The target was the VPS9 domain of mouse Ras and Rab interactor 3: HSRDGSLQQLKENQLVVLATTTTDLGVTTSVPEVAVMEKILQKLTSMHKAYSPGKKISILLKTCKLIYDSMALGNPGKPYGADDFLPVLMYVLARSNLTEMLLNVEYMMELMDPALQLGEGSYYLTTTYGALEHIKNYDKITVT

The starting design was an 88-residue minibinder: SALAQLRYILMVIFRDYLRMRRRARGEEEKREKAKLYASYAVSAAAGFLKHGRFSEDERREIIRMAVDFARRAGLSEDDVAYYRRHLQ

The site was largely helical. The binder's first helix ran from target D83 past T126 and Y129 to E133. Its second helix covered target M109 and Y123 and, with its fourth, met target loop residue L118. All structures and binding outcomes here were computational estimates, and none was measured.

Round one made the substitution Y8F in the first helix, where tyrosine lay against target E133 and H134 and hydrogen-bonded to the E133 backbone. If tested, the variant was expected to come out slightly ahead, and it became the parent sequence. Phenylalanine kept both neighbors, suggesting that the ring mattered more than the hydroxyl.

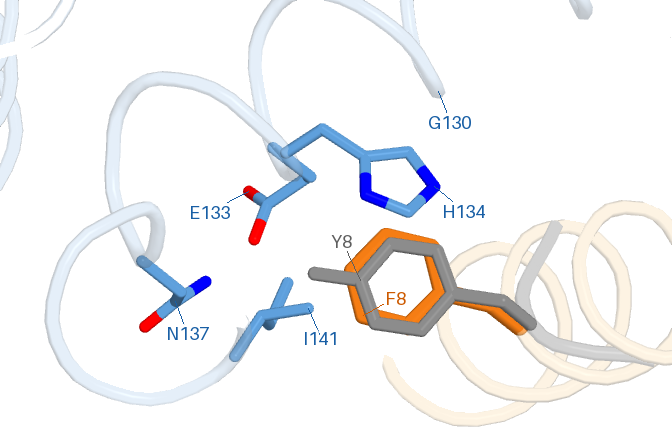
Y8F near target E133 and H134, with the old side chain gray, the new one orange and target residues blue. Here and below, any dashes link polar atoms that lie close in one sampled model; some don't hold up in repeat predictions, and the text doesn't count them.

Round two tried A2N/G47F/H51F. First-helix A2 touched target D83, while in the second helix G47 grazed target Y123 and H51 rested on it. Predicted affinity fell steeply. No reliable pose emerged, so the contacts offered no explanation.

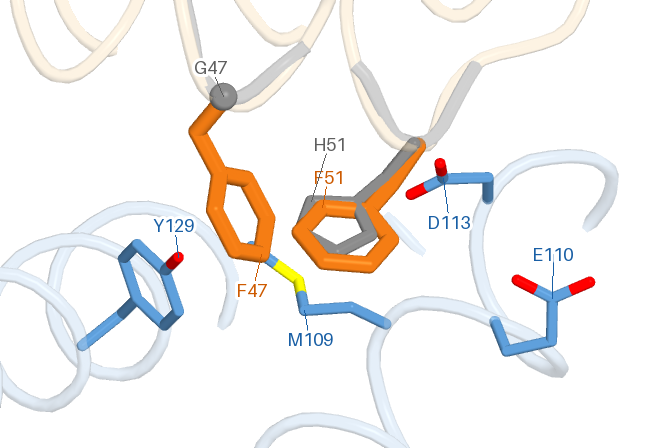
H51F and G47F with target M109, E110 and Y129, the old binder overlaid on the new pose.

Round three brought A2M/Y40T/A44L. A2 met target D83, second-helix Y40 touched target M109, M112 and T126, and A44 brushed target Y123 and T126. The computed verdict was strongly unfavorable. The binder found no convincing placement, and no substitution could be singled out.

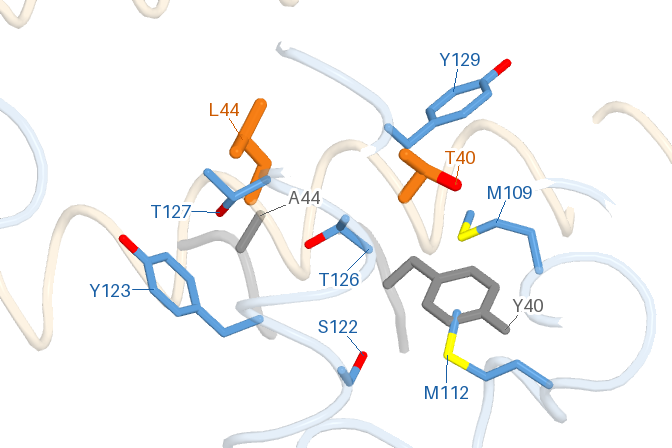
Y40T and A44L among target M109, M112, Y123 and T126.

In round four, H51V/R53M replaced the histidine on target Y123 and a loop arginine on target P79. Compared with the parent sequence, the variant showed a large loss of predicted affinity. Both new side chains reached target Y123, but the binder shifted and Q5 left target D83 and L86, perhaps loosening the first helix's hold.

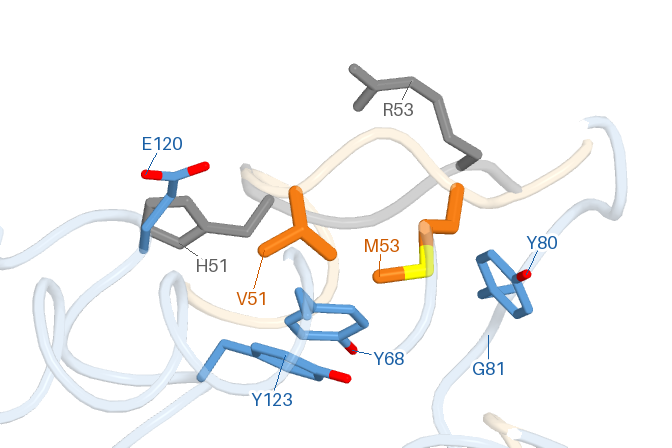
H51V/R53M near target E120 and Y123, the old binder overlaid on the new pose.

Round five, R15N/S39M, changed an arginine salt-bridged to target E133 and a serine hydrogen-bonded to target Q117. The binder was then predicted to bind far less tightly. N15 made no lasting contact, and M39 lay against target Q117 and L118. Losing either polar link might have contributed.

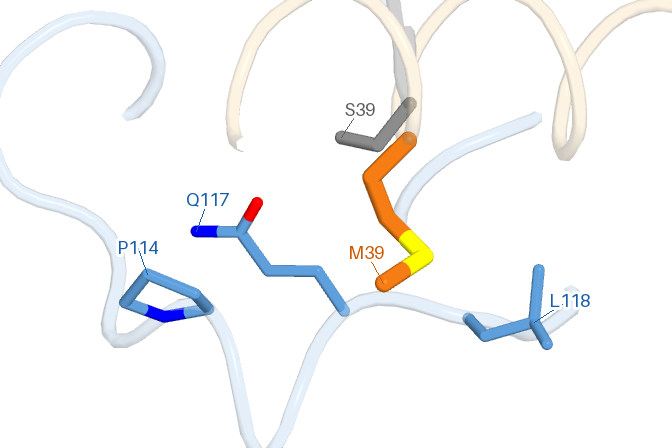
S39M beside target P114, Q117 and L118.

Round six tried H51R alone, at the contact with target Y123. It was expected to finish far behind the parent sequence. Yet arginine formed a salt bridge with target E120 and a hydrogen bond to target Y124, so these attractive contacts did not explain the result.

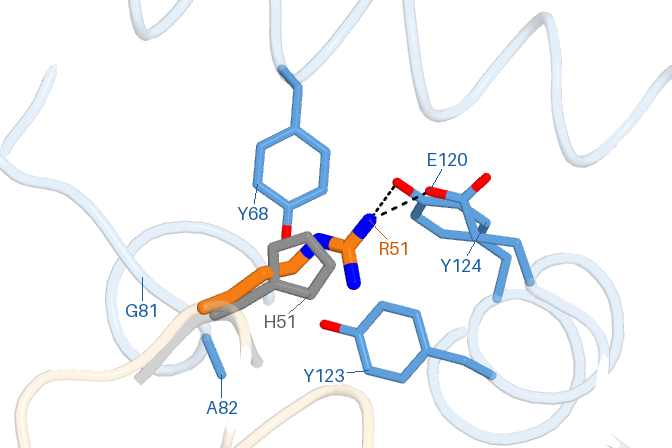
H51R among target Y68, E120, Y123 and Y124.

Round seven made V12M/Y37H. V12 sat against target Y129 and E133, and Y37 skimmed target M109 and E110. Modelled affinity dropped sharply. M12 also reached target G130, H37 had no stable partner, and Q5 lost target D83. Methionine may have been too long here, though its effect was not isolated.

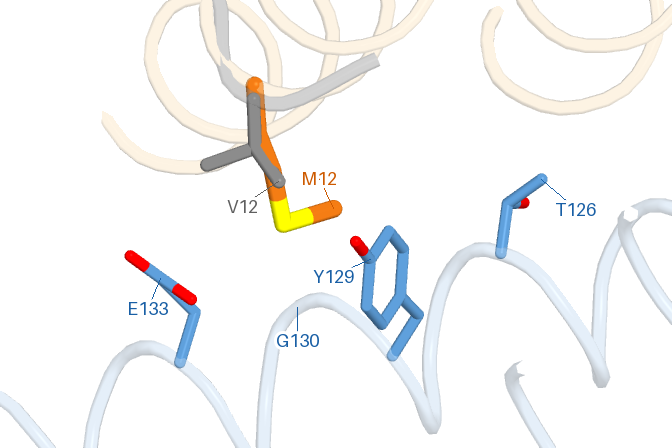
V12M near target Y129, G130 and E133.

Round eight introduced D16R/Y40Q. First-helix D16 hydrogen-bonded to target Y129, while Y40 bonded to the target M109 backbone and touched M112 and T126. The computed call was favorable, and this became the parent sequence. R16 formed salt bridges with target E106 and E110, Q40 kept the backbone bond with less bulk, and binder K33 paired with target E110. Turning a negative charge positive beside an acidic patch plausibly helped, but neither substitution was tried alone.

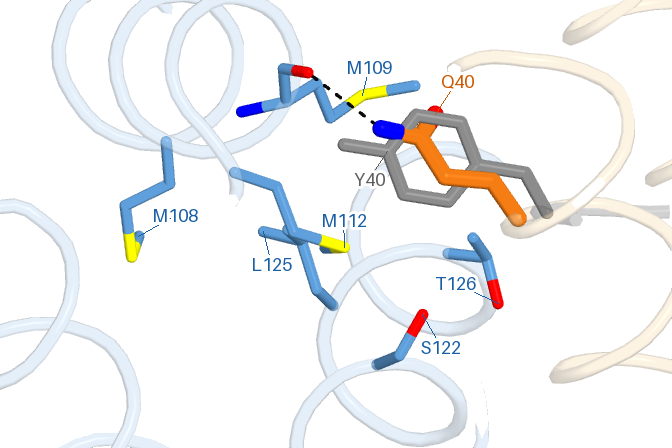
Y40Q among target M109, M112, S122 and T126.

Round nine, Y82N, replaced a fourth-helix ring resting on target L118. Against the parent sequence, predicted affinity showed essentially no change, and the substitution was not kept. N82 made no persistent contact, so that ring seemed dispensable.

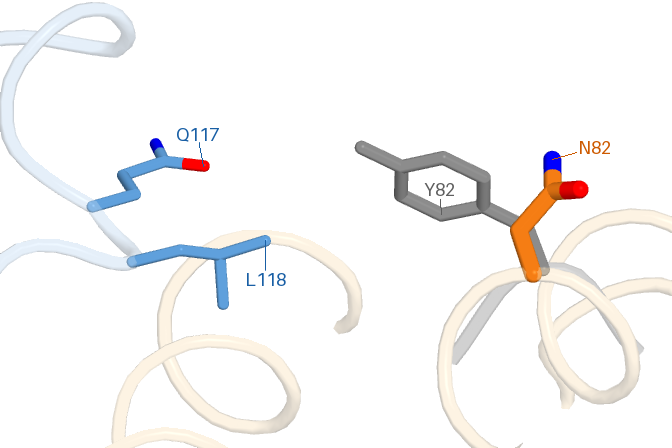
Y82N near target Q117 and L118.

Round ten combined I13T/R16M/A44Y. I13 touched target T126, R16 bridged target E106 and E110, and A44 lightly met target Y123 and T126. The variant was predicted to bind less tightly. Y44 settled against target Y123, T126 and T127, but T13 made only faint contact and M16 could form no salt bridges. Those losses may have outweighed the added ring.

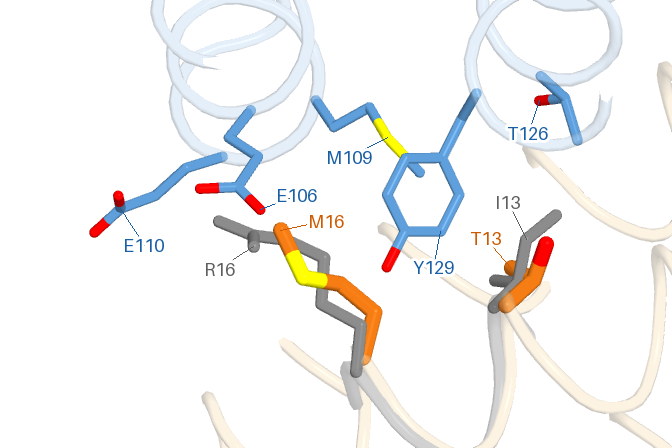
R16M and I13T with target E106, E110, T126 and Y129.

Round eleven made E27P/S43A/H51R along the second helix. E27 had no regular target partner, S43 hydrogen-bonded to target Q117 and S122, and H51 touched target Y123 and shared a backbone bond with target G81. The variant was expected to edge slightly ahead, and it became the parent sequence. A43 nestled against target L118 and S122, while R51 took over binder K50's salt bridge to target E120. Since H51R alone had fared badly, its companions or the altered background probably made the difference.

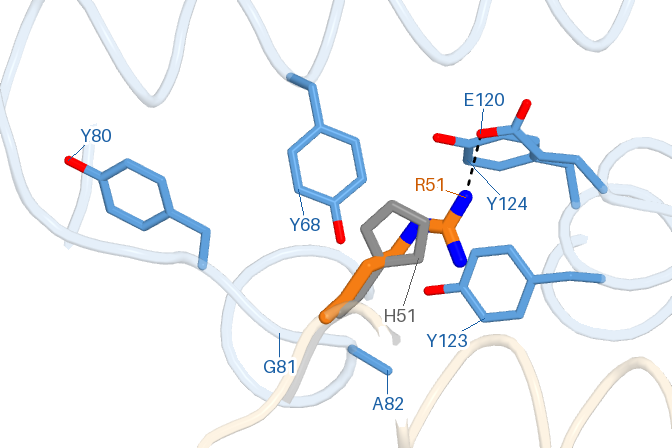
H51R beside target G81, E120 and Y123.

Round twelve, R51H/H86F, changed that arginine on target E120 and Y123, and a fourth-helix histidine on target L118. Predicted affinity stayed about the same, and the parent sequence stood. H51 touched target Y68 and Y123, and F86 remained on target L118, hinting that the salt bridge from position 51 was not essential.

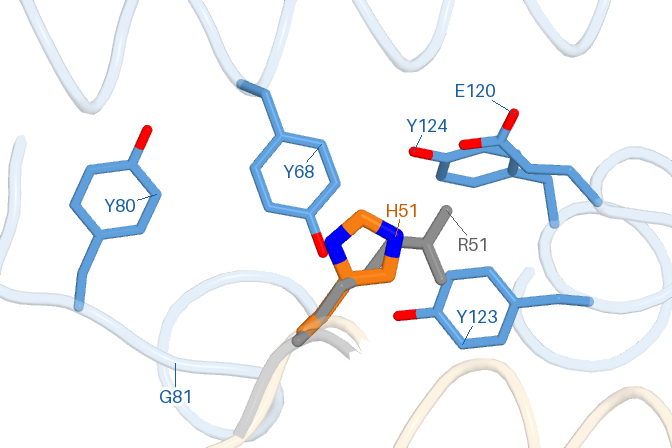
R51H near target Y68, E120 and Y123.

Round thirteen tried Q5R/S39V/A43S. Q5 contacted target D83 and L86, S39 target Q117 and L118, and A43 target L118 and S122. The prediction was slightly unfavorable. R5 added target P87, V39 kept the same neighbors, and S43 regained its bond to the target Q117 backbone. However, binder V42 and Y82 left target L118, possibly offsetting the additions.

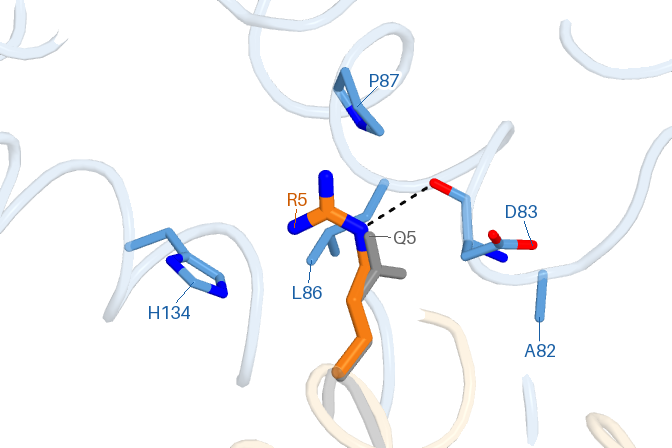
Q5R beside target D83, L86 and P87.

In round fourteen, H86V shortened a side chain lying on target L118. The binder showed no real change in computed affinity, so the parent sequence was retained. Valine only grazed the leucine, again suggesting that individual fourth-helix contacts counted for little.

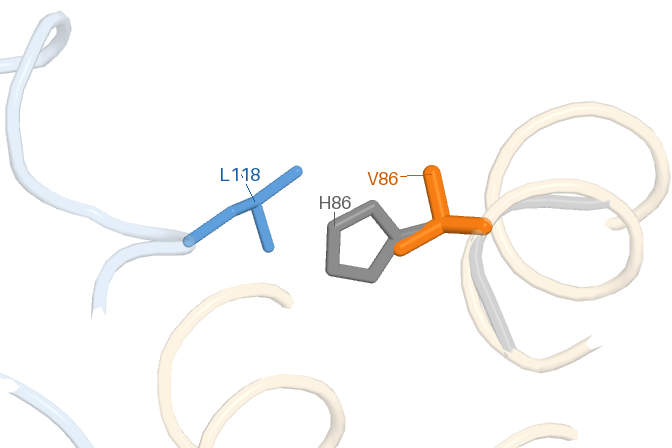
H86V next to target L118.

Round fifteen made G47Q, where glycine scarcely reached target Y123. The variant was predicted to bind about as tightly as the parent sequence and was not adopted. Q47 gained contact with target Y123 as binder R51 lost it, perhaps an even trade.

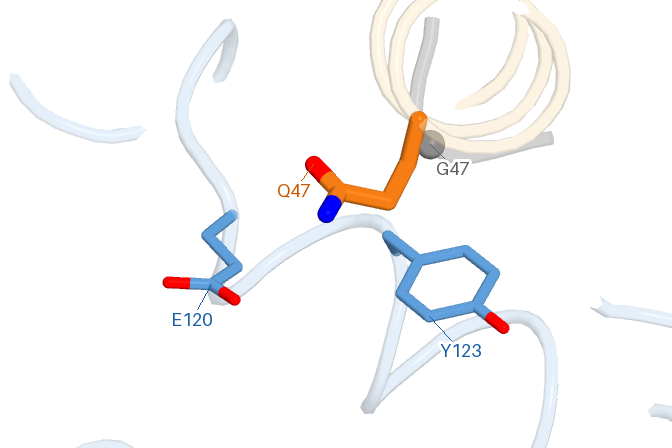
G47Q near target E120 and Y123.

Round sixteen brought R16K/V42Y/R51Y. R16 paired with target E106 and E110, V42 touched target L118, and R51 paired with target E120. If tested, this design was expected to trail far behind. The pose moved, with Y42 hydrogen-bonding to target Q117 and Y51 to the target E120 backbone, while K16 bridged target E106 but not E110. The new rings may have displaced the binder, or lysine may have spanned the acidic patch less well.

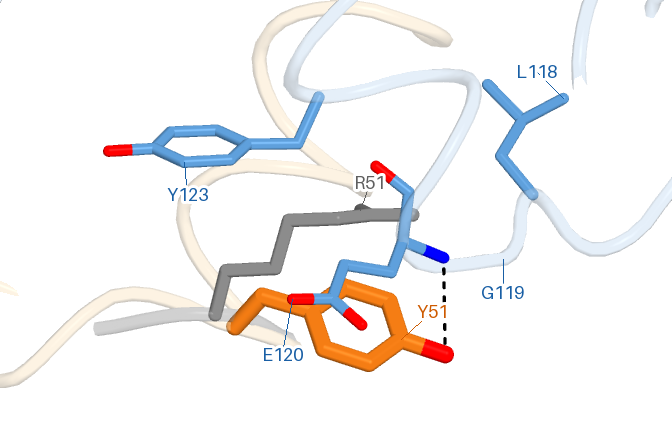
R51Y with target G119, E120 and Y123, the old binder overlaid on the new pose.

Round seventeen tried R15Q/G47M/F48Y. R15 by then only brushed target E133, G47 grazed target Y123, and F48 lay on target A82 and Y123. Predicted affinity dipped slightly. Q15 held no lasting contact, Y48 kept its neighbors, and M47 met target E120 and Y123 as R51 left that tyrosine. The contacts pointed to no clear cause.

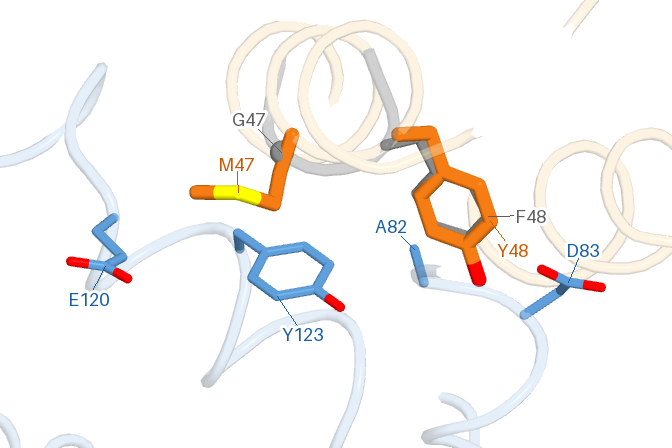
F48Y and G47M among target A82, D83, E120 and Y123.

The best design was therefore the one from round eleven, which carried Y8F/D16R/E27P/Y40Q/S43A/H51R and was predicted to bind far better than the start.

Its sequence was: SALAQLRFILMVIFRRYLRMRRRARGPEEKREKAKLYASQAVAAAAGFLKRGRFSEDERREIIRMAVDFARRAGLSEDDVAYYRRHLQ

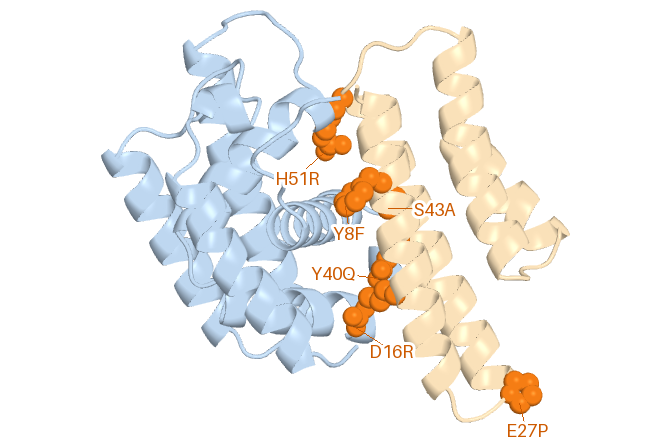
The whole final complex, with the target pale blue, the binder pale orange and side chains that differ from the start as orange spheres.

Taken together, the predictions favored a hydrophobic face on the binder's first helix, with phenylalanine at 8 against target G130, E133 and H134, and I9, V12 and I13 along target T126 and Y129. Beside target E106 and E110 they favored positive charge, supplied by R16 with support from K33. On the second helix, the preferred design had glutamine at 40 bonding to the target M109 backbone, a small alanine at 43 against target L118 and S122, and an aromatic ring at 48 on target A82 and Y123. Among the retained substitutions, only Y8F showed its predicted benefit alone.

Binder positions 82 and 86 each tolerated change, whereas the value of arginine at 51 appeared to depend on context. The predictions argued against combinations that gave up R16, put bulky side chains at 42 or 44, or pulled the first helix off target D83 and L86. They favored keeping both main helices seated over simply adding contacts.